Scientist: The target is an RNA-binding protein from Oscillospiraceae: MAKKKEEAKALLYKGRQLVKRGNVIIYGDACDKYYLRMTILKTKMVEDVEVATYIYIELISSADDKTVKKAERQDMYEALDIGGFWLEEALGAN

The starting binder is a nanobody, numbered sequentially rather than by an antibody scheme: QVQLQESGGGLVQAGGSLRLSCAASGSDLSGAGMGWYRQAPGKQREFVAISLDGLTFYAGSVKGRFTISRDNAKNTVYLQMNSLEPEDTAVYYCNVNRNLREYWGQGTQVTVSA

Predicted complex (target, then binder):
């Protein structure tokens, strides 16, 4: 499941892993029925740190890797808010 | 294996500033996901700021007031908190994920008086 060195680019957010590889963030676990994929399409520098300003968000079915829901947001917190809601709904309150 | 030590909390008046530090030991954290969370009395722990693989993002309630930074040479992450409000009162926790394992600090209390 996990590739070598993926642990160095991961963090927990609301009890689920965020794993970043390049411009793609996976939220959740690909072994679950669904996971979230966020693609960072634009960024800007704010006080010497990179902040995402355009994110494409996909809820993905693990069975066939097909997109079930999609949206775009201009802020990562907002992207995680709607994407996280989709993921919790799809997984059925756990 | 990884040990985290927060410092810098305390009592401050509204409008004031604090800088929190989280020093890591036991392993090099270059490239690791690191973040700050907080928990106020009677509330669930909430996200404050994350630094992940060069990307930084903040909770909406702190955007523009708080700044996360990191010093990989010192294995330390910082949270600069400006324009503090009483609603920022909470225990602040440092979090790191490494080798598919989650590590938390013990927390540092921040109290903002009106």
């Amino acid at each position: 499941m996990a590739k070598k060195k993926e642990e160095a680019k991961a963090l927990l957010y609301k009890g689920r892993q965020l794993v970043k590889r390049g411009n793609v963030i996976i939220y959740g676990d690909a072994c679950d029925k669904y996971y979230l994929r966020m693609t960072i399409l634009k960024t800007k520098m704010v006080e010497d740190v990179e902040v995402a300003t355009y994110i494409y968000i996909e809820l993905i079915s693990s069975a066939d890797d097909k997109t079930v829901k999609k949206a775009e947001r201009q802020d990562m917190y907002e992207a995680l808010d709607i994407g996280g809601f989709w993921l919790e709904e799809a997984l059925g309150a756990n | 294996q990884v040990q985290l030590q927060e410092s810098g909390g305390g009592l401050v008046q509204a409008g004031g500033s604090l800088r929190l530090s989280c020093a890591a030991s036991g392993s090099d954290l270059s490239g690791a996901g690191m973040g700050w969370y907080r928990q106020a009395p009677g509330k669930q722990r909430e996200f404050v700021a994350i630094s992940l693989d060069g990307l930084t993002f903040y909770a909406g309630s702190v955007k523009g007031r708080f700044t996360i930074s990191r010093d990989n040479a010192k294995n330390t992450v910082y949270l600069q908190m400006n324009s503090l409000e009483p609603e920022d009162t909470a225990v602040y926790y440092c979090n790191v994920n490494r080798n598919l394992r989650e590590y938390w600090g013990q927390g540092t209390q921040v109290t903002v008086s009106a």

Where do they meet?

Colleague: The contacts and outcomes here come from predicted structures evaluated at the interface, not from measurements. The binder's CDR2 lies against target strands carrying Lys9, Leu11, Leu18, Lys20 and Glu50, and reaches a helix at Met76. CDR1 and CDR3 sit by the target's Ala10, while the framework reaches its Glu47, Asp75 and Tyr77.

Scientist: What happens with proline in place of the binder's Gly54 and valine in place of Asn95?

Colleague: That variant ranks lower than the start, which remains our baseline. Gly54 in CDR2 only grazes the target's Glu50, as Asn95 in CDR3 does its Leu11. The mutated binder cannot be placed reliably, so neither mutation can be singled out.

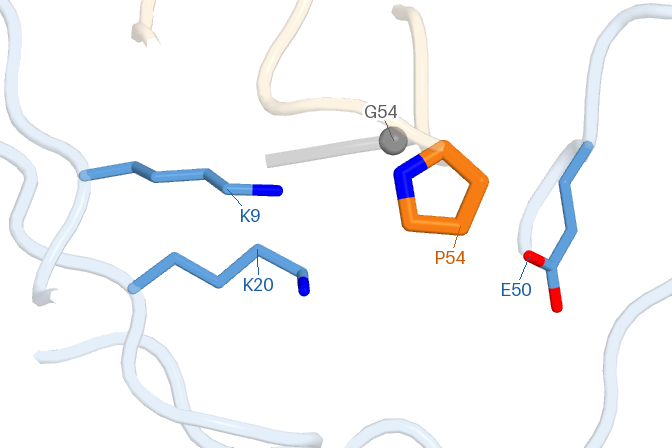
Proline in place of Gly54 near target Lys9, Lys20 and Glu50, with the old side chain gray, the new one orange and target residues blue. Dashes in these pictures mark polar contacts in a single prediction; the description keeps to bonds found in a majority of the models.

Scientist: And tryptophan in place of Leu52, in CDR2?

Colleague: It is predicted to be beneficial and becomes the baseline. Leucine rests against the target's Lys9, Ala10, Leu18 and Lys20; tryptophan keeps those and adds Leu11. The broad ring probably covers these nonpolar side chains and lysine stems more fully, outweighing losses such as the backbone hydrogen bond from binder Asp53 to target Lys20.

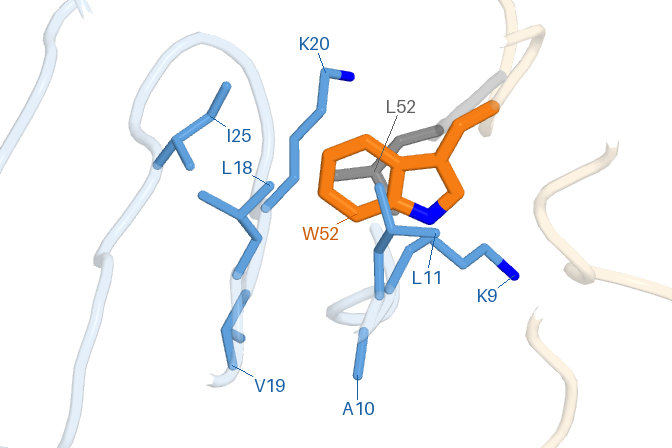
Tryptophan in place of Leu52 among target Lys9, Ala10, Leu11, Leu18 and Lys20.

Scientist: How about isoleucine in place of Phe57?

Colleague: The calculation favors it, so it is carried forward. This CDR2 position keeps the target's Met76 and trades Leu80 for Tyr77. A compact, branched side chain may fit that hydrophobic helix surface more comfortably.

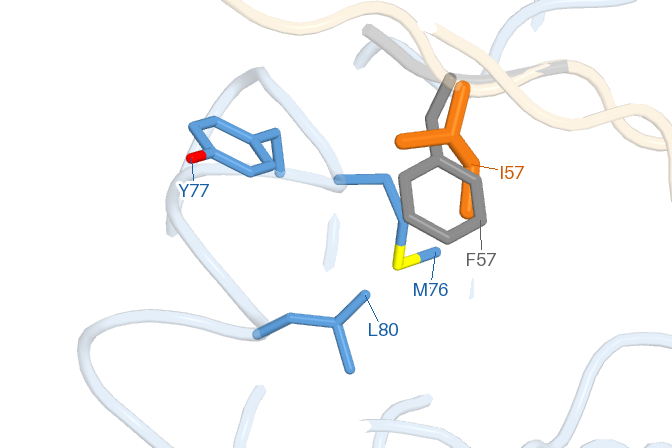
Isoleucine in place of Phe57 beside target Met76, Tyr77 and Leu80.

Scientist: In CDR3, what does aspartate in place of Arg98 do?

Colleague: It is predicted to be neutral, and the baseline stands. Neither residue holds a lasting contact with the target, which may be why reversing the charge matters so little.

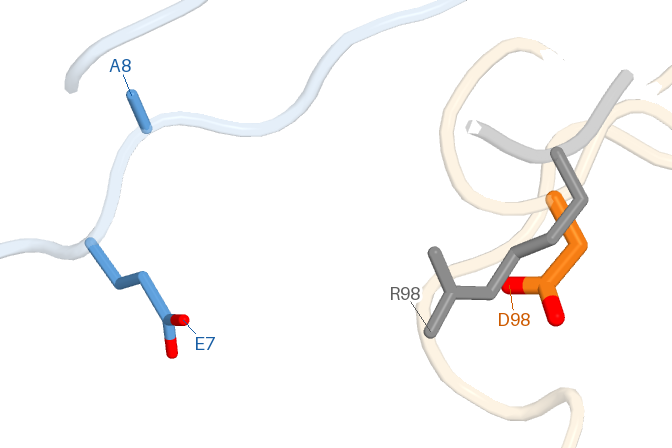
Aspartate in place of Arg98, with target Glu7 and Ala8.

Scientist: And next door, aspartate in place of Asn99?

Colleague: That ranks about level and is not kept. Asparagine merely brushes the target's Glu7, and aspartate finds no regular partner, so little seems to be at stake.

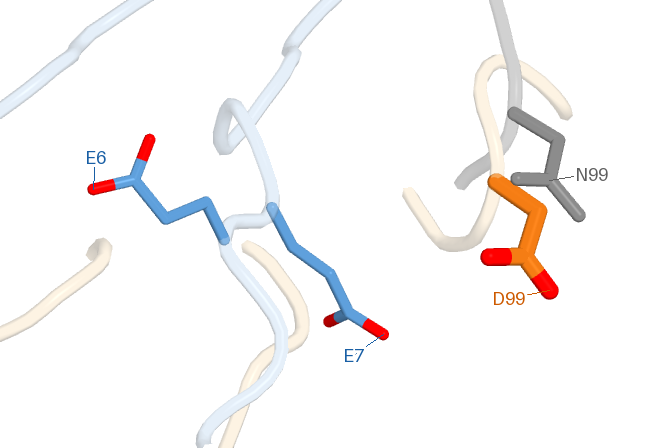
Aspartate in place of Asn99, with target Glu6 and Glu7.

Scientist: What about histidine in place of Tyr58, in CDR2?

Colleague: The calculation has no real preference, so tyrosine stays. It skims the target's Val49, Val51 and Tyr77, while histidine skims only Tyr77. Those faint valine contacts appear dispensable.

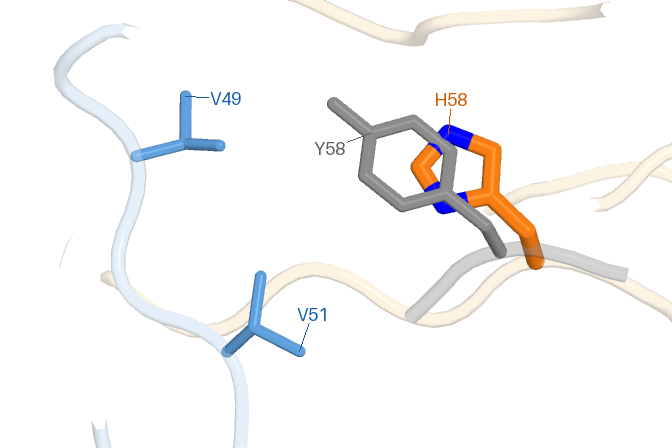
Histidine in place of Tyr58 near target Val49 and Val51.

Scientist: In CDR1, how does leucine in place of Gly33 fare?

Colleague: It ranks far lower and is dropped. Glycine sits just within reach of the target's Leu11, and with leucine no dependable binding arrangement emerges. There may be too little room for a bulky hydrophobic group.

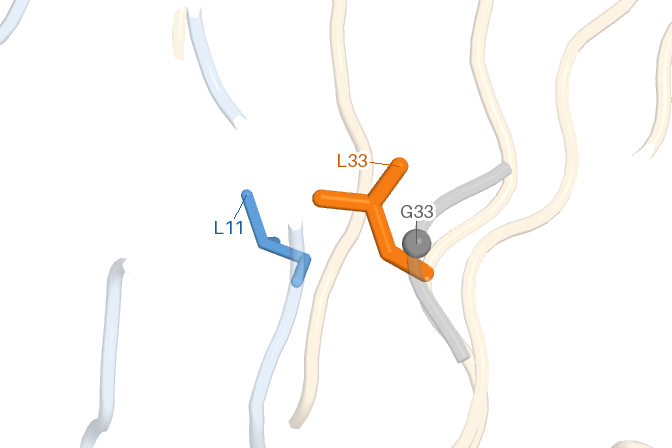
Leucine in place of Gly33 near target Leu11.

Scientist: Back in CDR2, what about glycine in place of Thr56?

Colleague: This variant ranks higher and is the new baseline. Threonine's packing against the target's Val49 and Val51 goes, but the backbone hydrogen bond to its Glu50 stays, and binder Gly54 now bonds to the Glu50 backbone too. Glycine's flexibility probably lets the loop pair more closely with that strand.

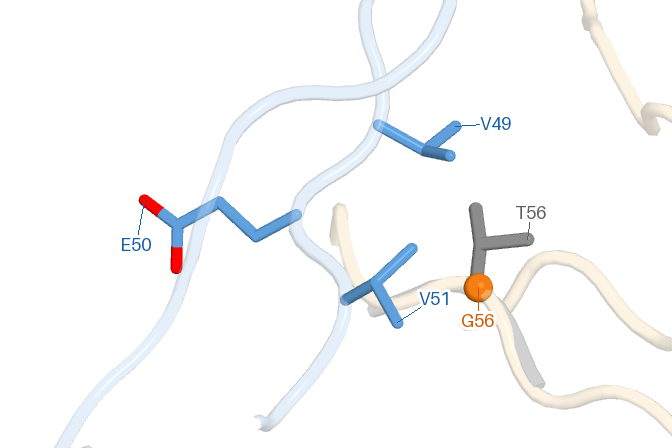
Glycine in place of Thr56 along target Val49, Glu50 and Val51.

Scientist: Suppose we combine aspartate in place of Gly33, alanine in place of Asp53, tryptophan in place of Ile57 and phenylalanine in place of Tyr58?

Colleague: Together they are predicted to be neutral, and none is adopted. Trp57 keeps the target's Met76 and Tyr77 and spreads onto Leu11, Tyr13, Leu18 and Leu80, but Ala53 gives up the salt bridge to target Lys20. Binder positions 33 and 58 make only glancing contact, before and after. Gains and losses may cancel, though they cannot be separated here.

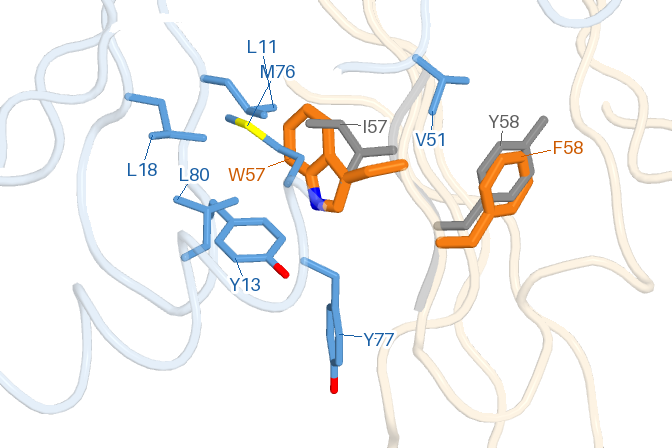
Tryptophan in place of Ile57 and phenylalanine in place of Tyr58, with target Leu11, Tyr13, Leu18, Val51, Met76, Tyr77 and Leu80.

Scientist: What of phenylalanine in place of Leu29, aspartate in place of Gly31, glycine in place of Asp53 and tryptophan in place of Arg98?

Colleague: The set is favored, and all of it enters the baseline. In CDR1, Asp31 turns a faint contact with target Lys9 into a salt bridge, despite the like charge of target Glu7 nearby. Gly53 exchanges the salt bridge to target Lys20 for a hydrogen bond from its own backbone, and binder Trp52 gains target Ile25. Positions 29 and 98 stay without lasting contacts. That points toward Asp31 and Gly53, but neither is isolated.

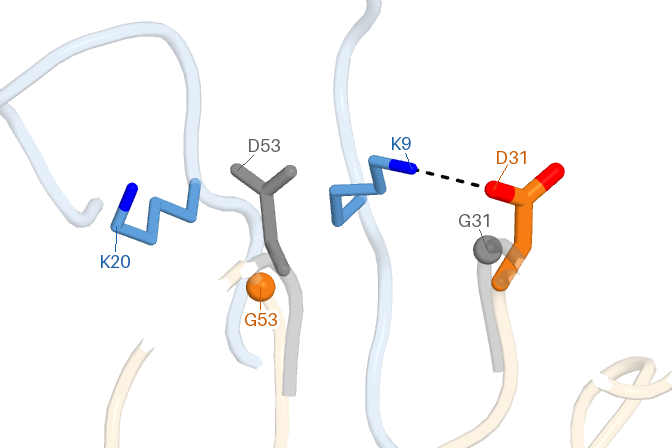
Glycine in place of Asp53 and aspartate in place of Gly31, with target Lys9 and Lys20.

Scientist: And lysine in place of Asn99?

Colleague: The rank is essentially unchanged, so asparagine remains. Neither side chain settles against the target, and a new contact between binder Leu100 and target Ala10 brings no evident advantage.

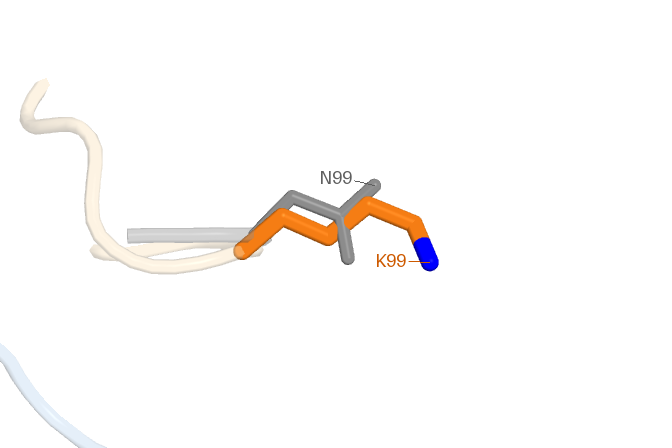
Lysine in place of Asn99, with no target residue close enough to draw.

Scientist: How about serine in place of Gly33 with leucine in place of Tyr58?

Colleague: The pair is strongly disfavored and is set aside. Serine presses on the target's Leu11, which loses its contact with binder Ile50. Leu58 loses tyrosine's light touch on target Val51. Disturbed packing around Leu11 is a plausible cause, but either mutation could contribute.

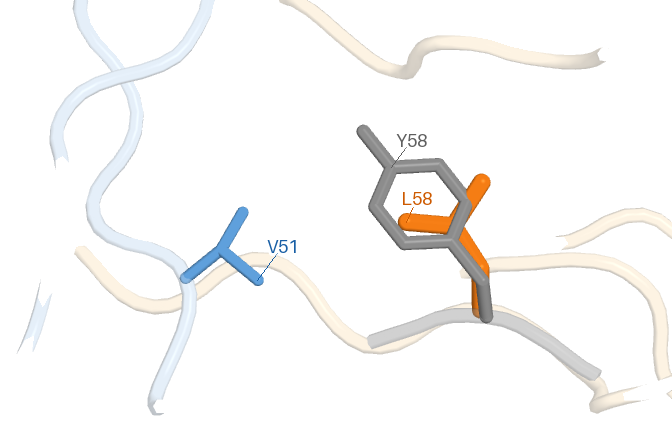
Leucine in place of Tyr58 near target Val51.

Scientist: Take glutamate in place of Gly33, lysine in place of Leu55, tyrosine in place of Ile57 and tryptophan in place of Leu100. What then?

Colleague: That ranks lower, leaving the baseline as it is. The nanobody docks differently. Position 55 leaves the target's Lys20, Ile40 and Glu50 for Phe85 and Glu89, and position 57 leaves its Met76 and Tyr77 for Asp81 and Phe85. Glu33 forms a salt bridge with target Lys69, while position 100 moves from target Gln17 to hydrogen bond with the target backbone at Thr67 and Val68. The new charges may suit the original hydrophobic site poorly, though no single mutation can be blamed.

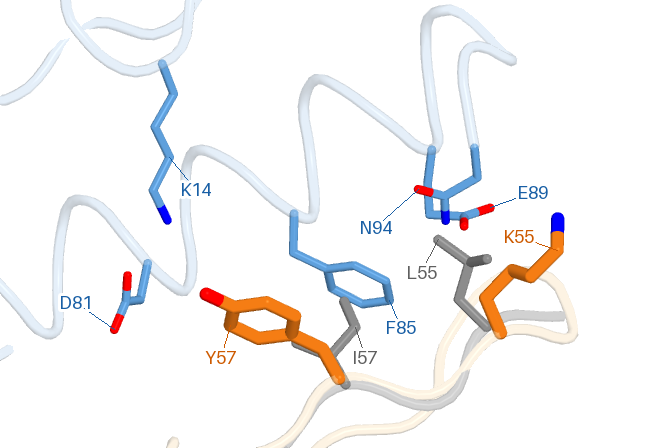
Lysine in place of Leu55 and tyrosine in place of Ile57, with the old binder laid onto the new pose near target Asp81, Phe85 and Glu89.

Scientist: What does phenylalanine in place of Leu55 do alone?

Colleague: It is predicted to be deleterious, so leucine stays. The ring keeps the target's Lys20, Ile40 and Glu50 and adds its Ile25, Ala52 and Met76. However, binder Trp52 loses Ile25, and binder Gly53 loses its hydrogen bond to Lys20. The larger residue seems to gain contact at its neighbors' expense.

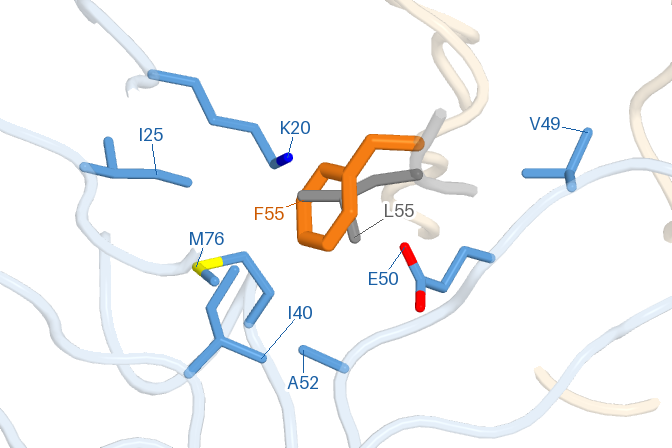
Phenylalanine in place of Leu55 among target Lys20, Ile25, Ile40, Glu50, Ala52 and Met76.

Scientist: And lysine in place of Gly56?

Colleague: It ranks far below the baseline and is discarded. Lysine keeps the backbone bond to target Glu50 and leans on Val49, but binder Gly54 loses its own bond to Glu50, and framework Thr67 comes away from target Glu47. As with threonine, a side chain here appears to hinder close backbone pairing.

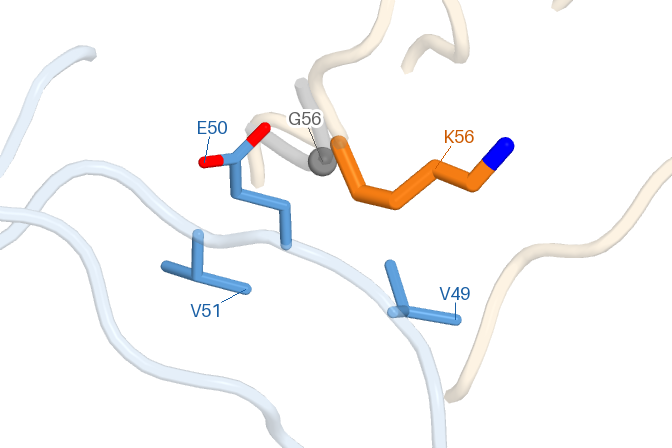
Lysine in place of Gly56 along target Val49, Glu50 and Val51.

Scientist: What about proline in place of Gly53?

Colleague: The calculation disfavors it, and glycine is retained. The hydrogen bond to target Lys20 fades to a marginal contact. Binder Gly54 loses its bond to target Glu50, and binder Leu55 shifts from Glu50 to the target's Val51 and Ala52. Proline's rigid backbone probably reshapes the turn.

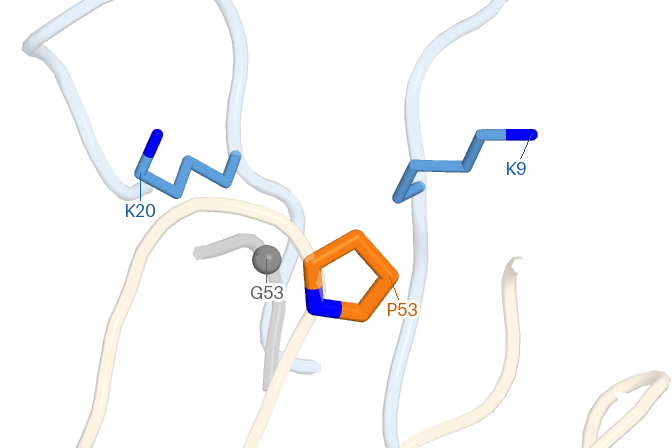
Proline in place of Gly53 near target Lys9 and Lys20.

Scientist: How does serine in place of Gly33 fare by itself?

Colleague: It ranks lower and is not taken up. Serine again settles on the target's Leu11 while binder Ile50 loses it, suggesting that even a small side chain can displace a useful hydrophobic contact. The drop is larger when Leu58 accompanies it, so that leucine probably has a cost of its own.

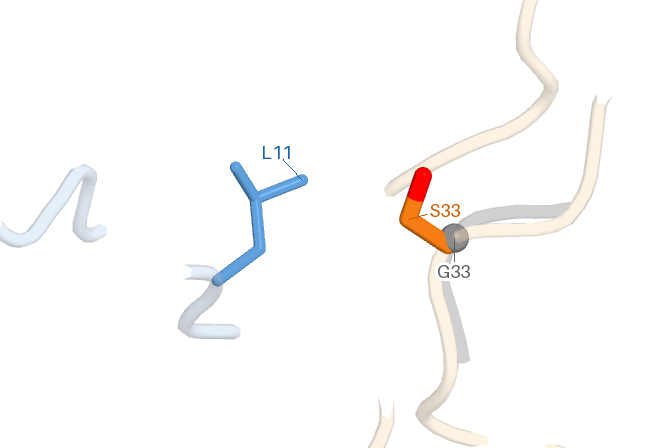
Serine in place of Gly33 beside target Leu11.

Scientist: And phenylalanine in place of Gly56?

Colleague: That is predicted to be strongly deleterious, so the baseline holds. The residue gains target Val49 and keeps its backbone bond to Glu50, yet Glu50 loses both the Gly54 bond and the Leu55 packing, and binder Thr67 loses target Glu47. With such different side chains disfavored here, the issue is likely space or backbone shape.

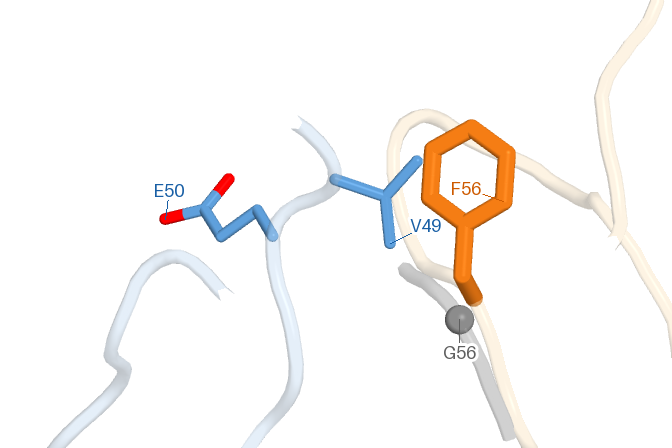
Phenylalanine in place of Gly56 beside target Val49 and Glu50.

Scientist: What about phenylalanine in place of Tyr58 with leucine in place of Glu102?

Colleague: This variant ranks higher and becomes the baseline. Phe58 grazes the target's Val51, Asp75 and Tyr77 just as tyrosine does. In CDR3, Leu102 lightly meets target Leu12, where glutamate has no stable contact. Framework Thr67 now lies against target Val46 and swaps packing for a hydrogen bond at Glu47, while framework Ile68 gains target Val49. The benefit may lie there, but the contacts do not show which mutation brings it about.

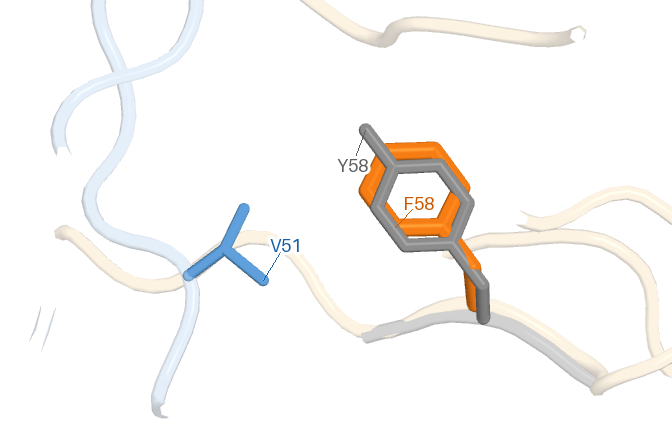
Phenylalanine in place of Tyr58 near target Val51.

Scientist: Which design comes out best overall?

Colleague: That one, which ranks far higher than the start and has a confidently predicted interface. It carries Phe29, Asp31, Trp52, Gly53, Gly56, Ile57, Phe58, Trp98 and Leu102.

Its sequence is: QVQLQESGGGLVQAGGSLRLSCAASGSDFSDAGMGWYRQAPGKQREFVAISWGGLGIFAGSVKGRFTISRDNAKNTVYLQMNSLEPEDTAVYYCNVNWNLRLYWGQGTQVTVSA

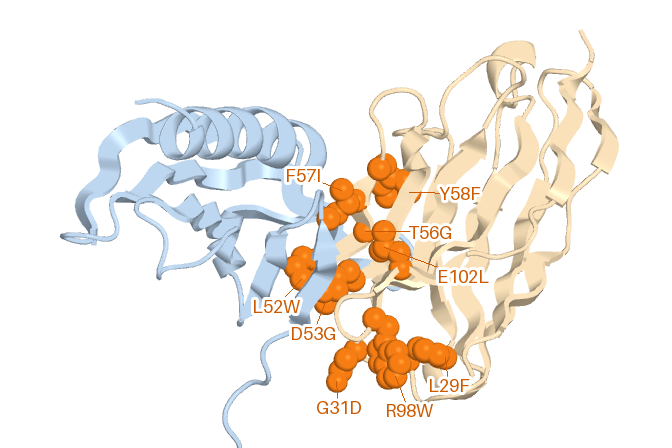
The whole final complex, with the target pale blue, the binder pale orange and side chains that differ from the start as orange spheres.

Scientist: So what does this target want from a binder?

Colleague: The predictions favor an interface carried by CDR2, with hydrophobic side chains sized to each spot. That means tryptophan at 52 for the target's patch around Leu11, Leu18 and Lys20, leucine at 55 against its Ile40, and isoleucine at 57 against its Met76 and Tyr77. Between them, glycines at 53, 54 and 56 appear to let the backbone hydrogen bond to the target's Lys20 and Glu50.

Around that core, the favored design keeps Ile50 on target Leu11, pairs Asp31 with target Lys9 and Lys63 with target Asp75, and has polar Thr67 and Asn97 bonding to the target's Glu47 and Leu12 backbone. Asp31, Phe58 and Leu102 are favored only as parts of combinations, and positions 98 and 99 tolerate changes of charge.

The calculation argues against side chains at 56, proline in the CDR2 turn and phenylalanine at 55. Glycine is also the safest choice at 33, although aspartate there is tolerated in one combination. Extra side-chain contact tends to be disfavored when it costs the neighboring backbone its hydrogen bonds to the target.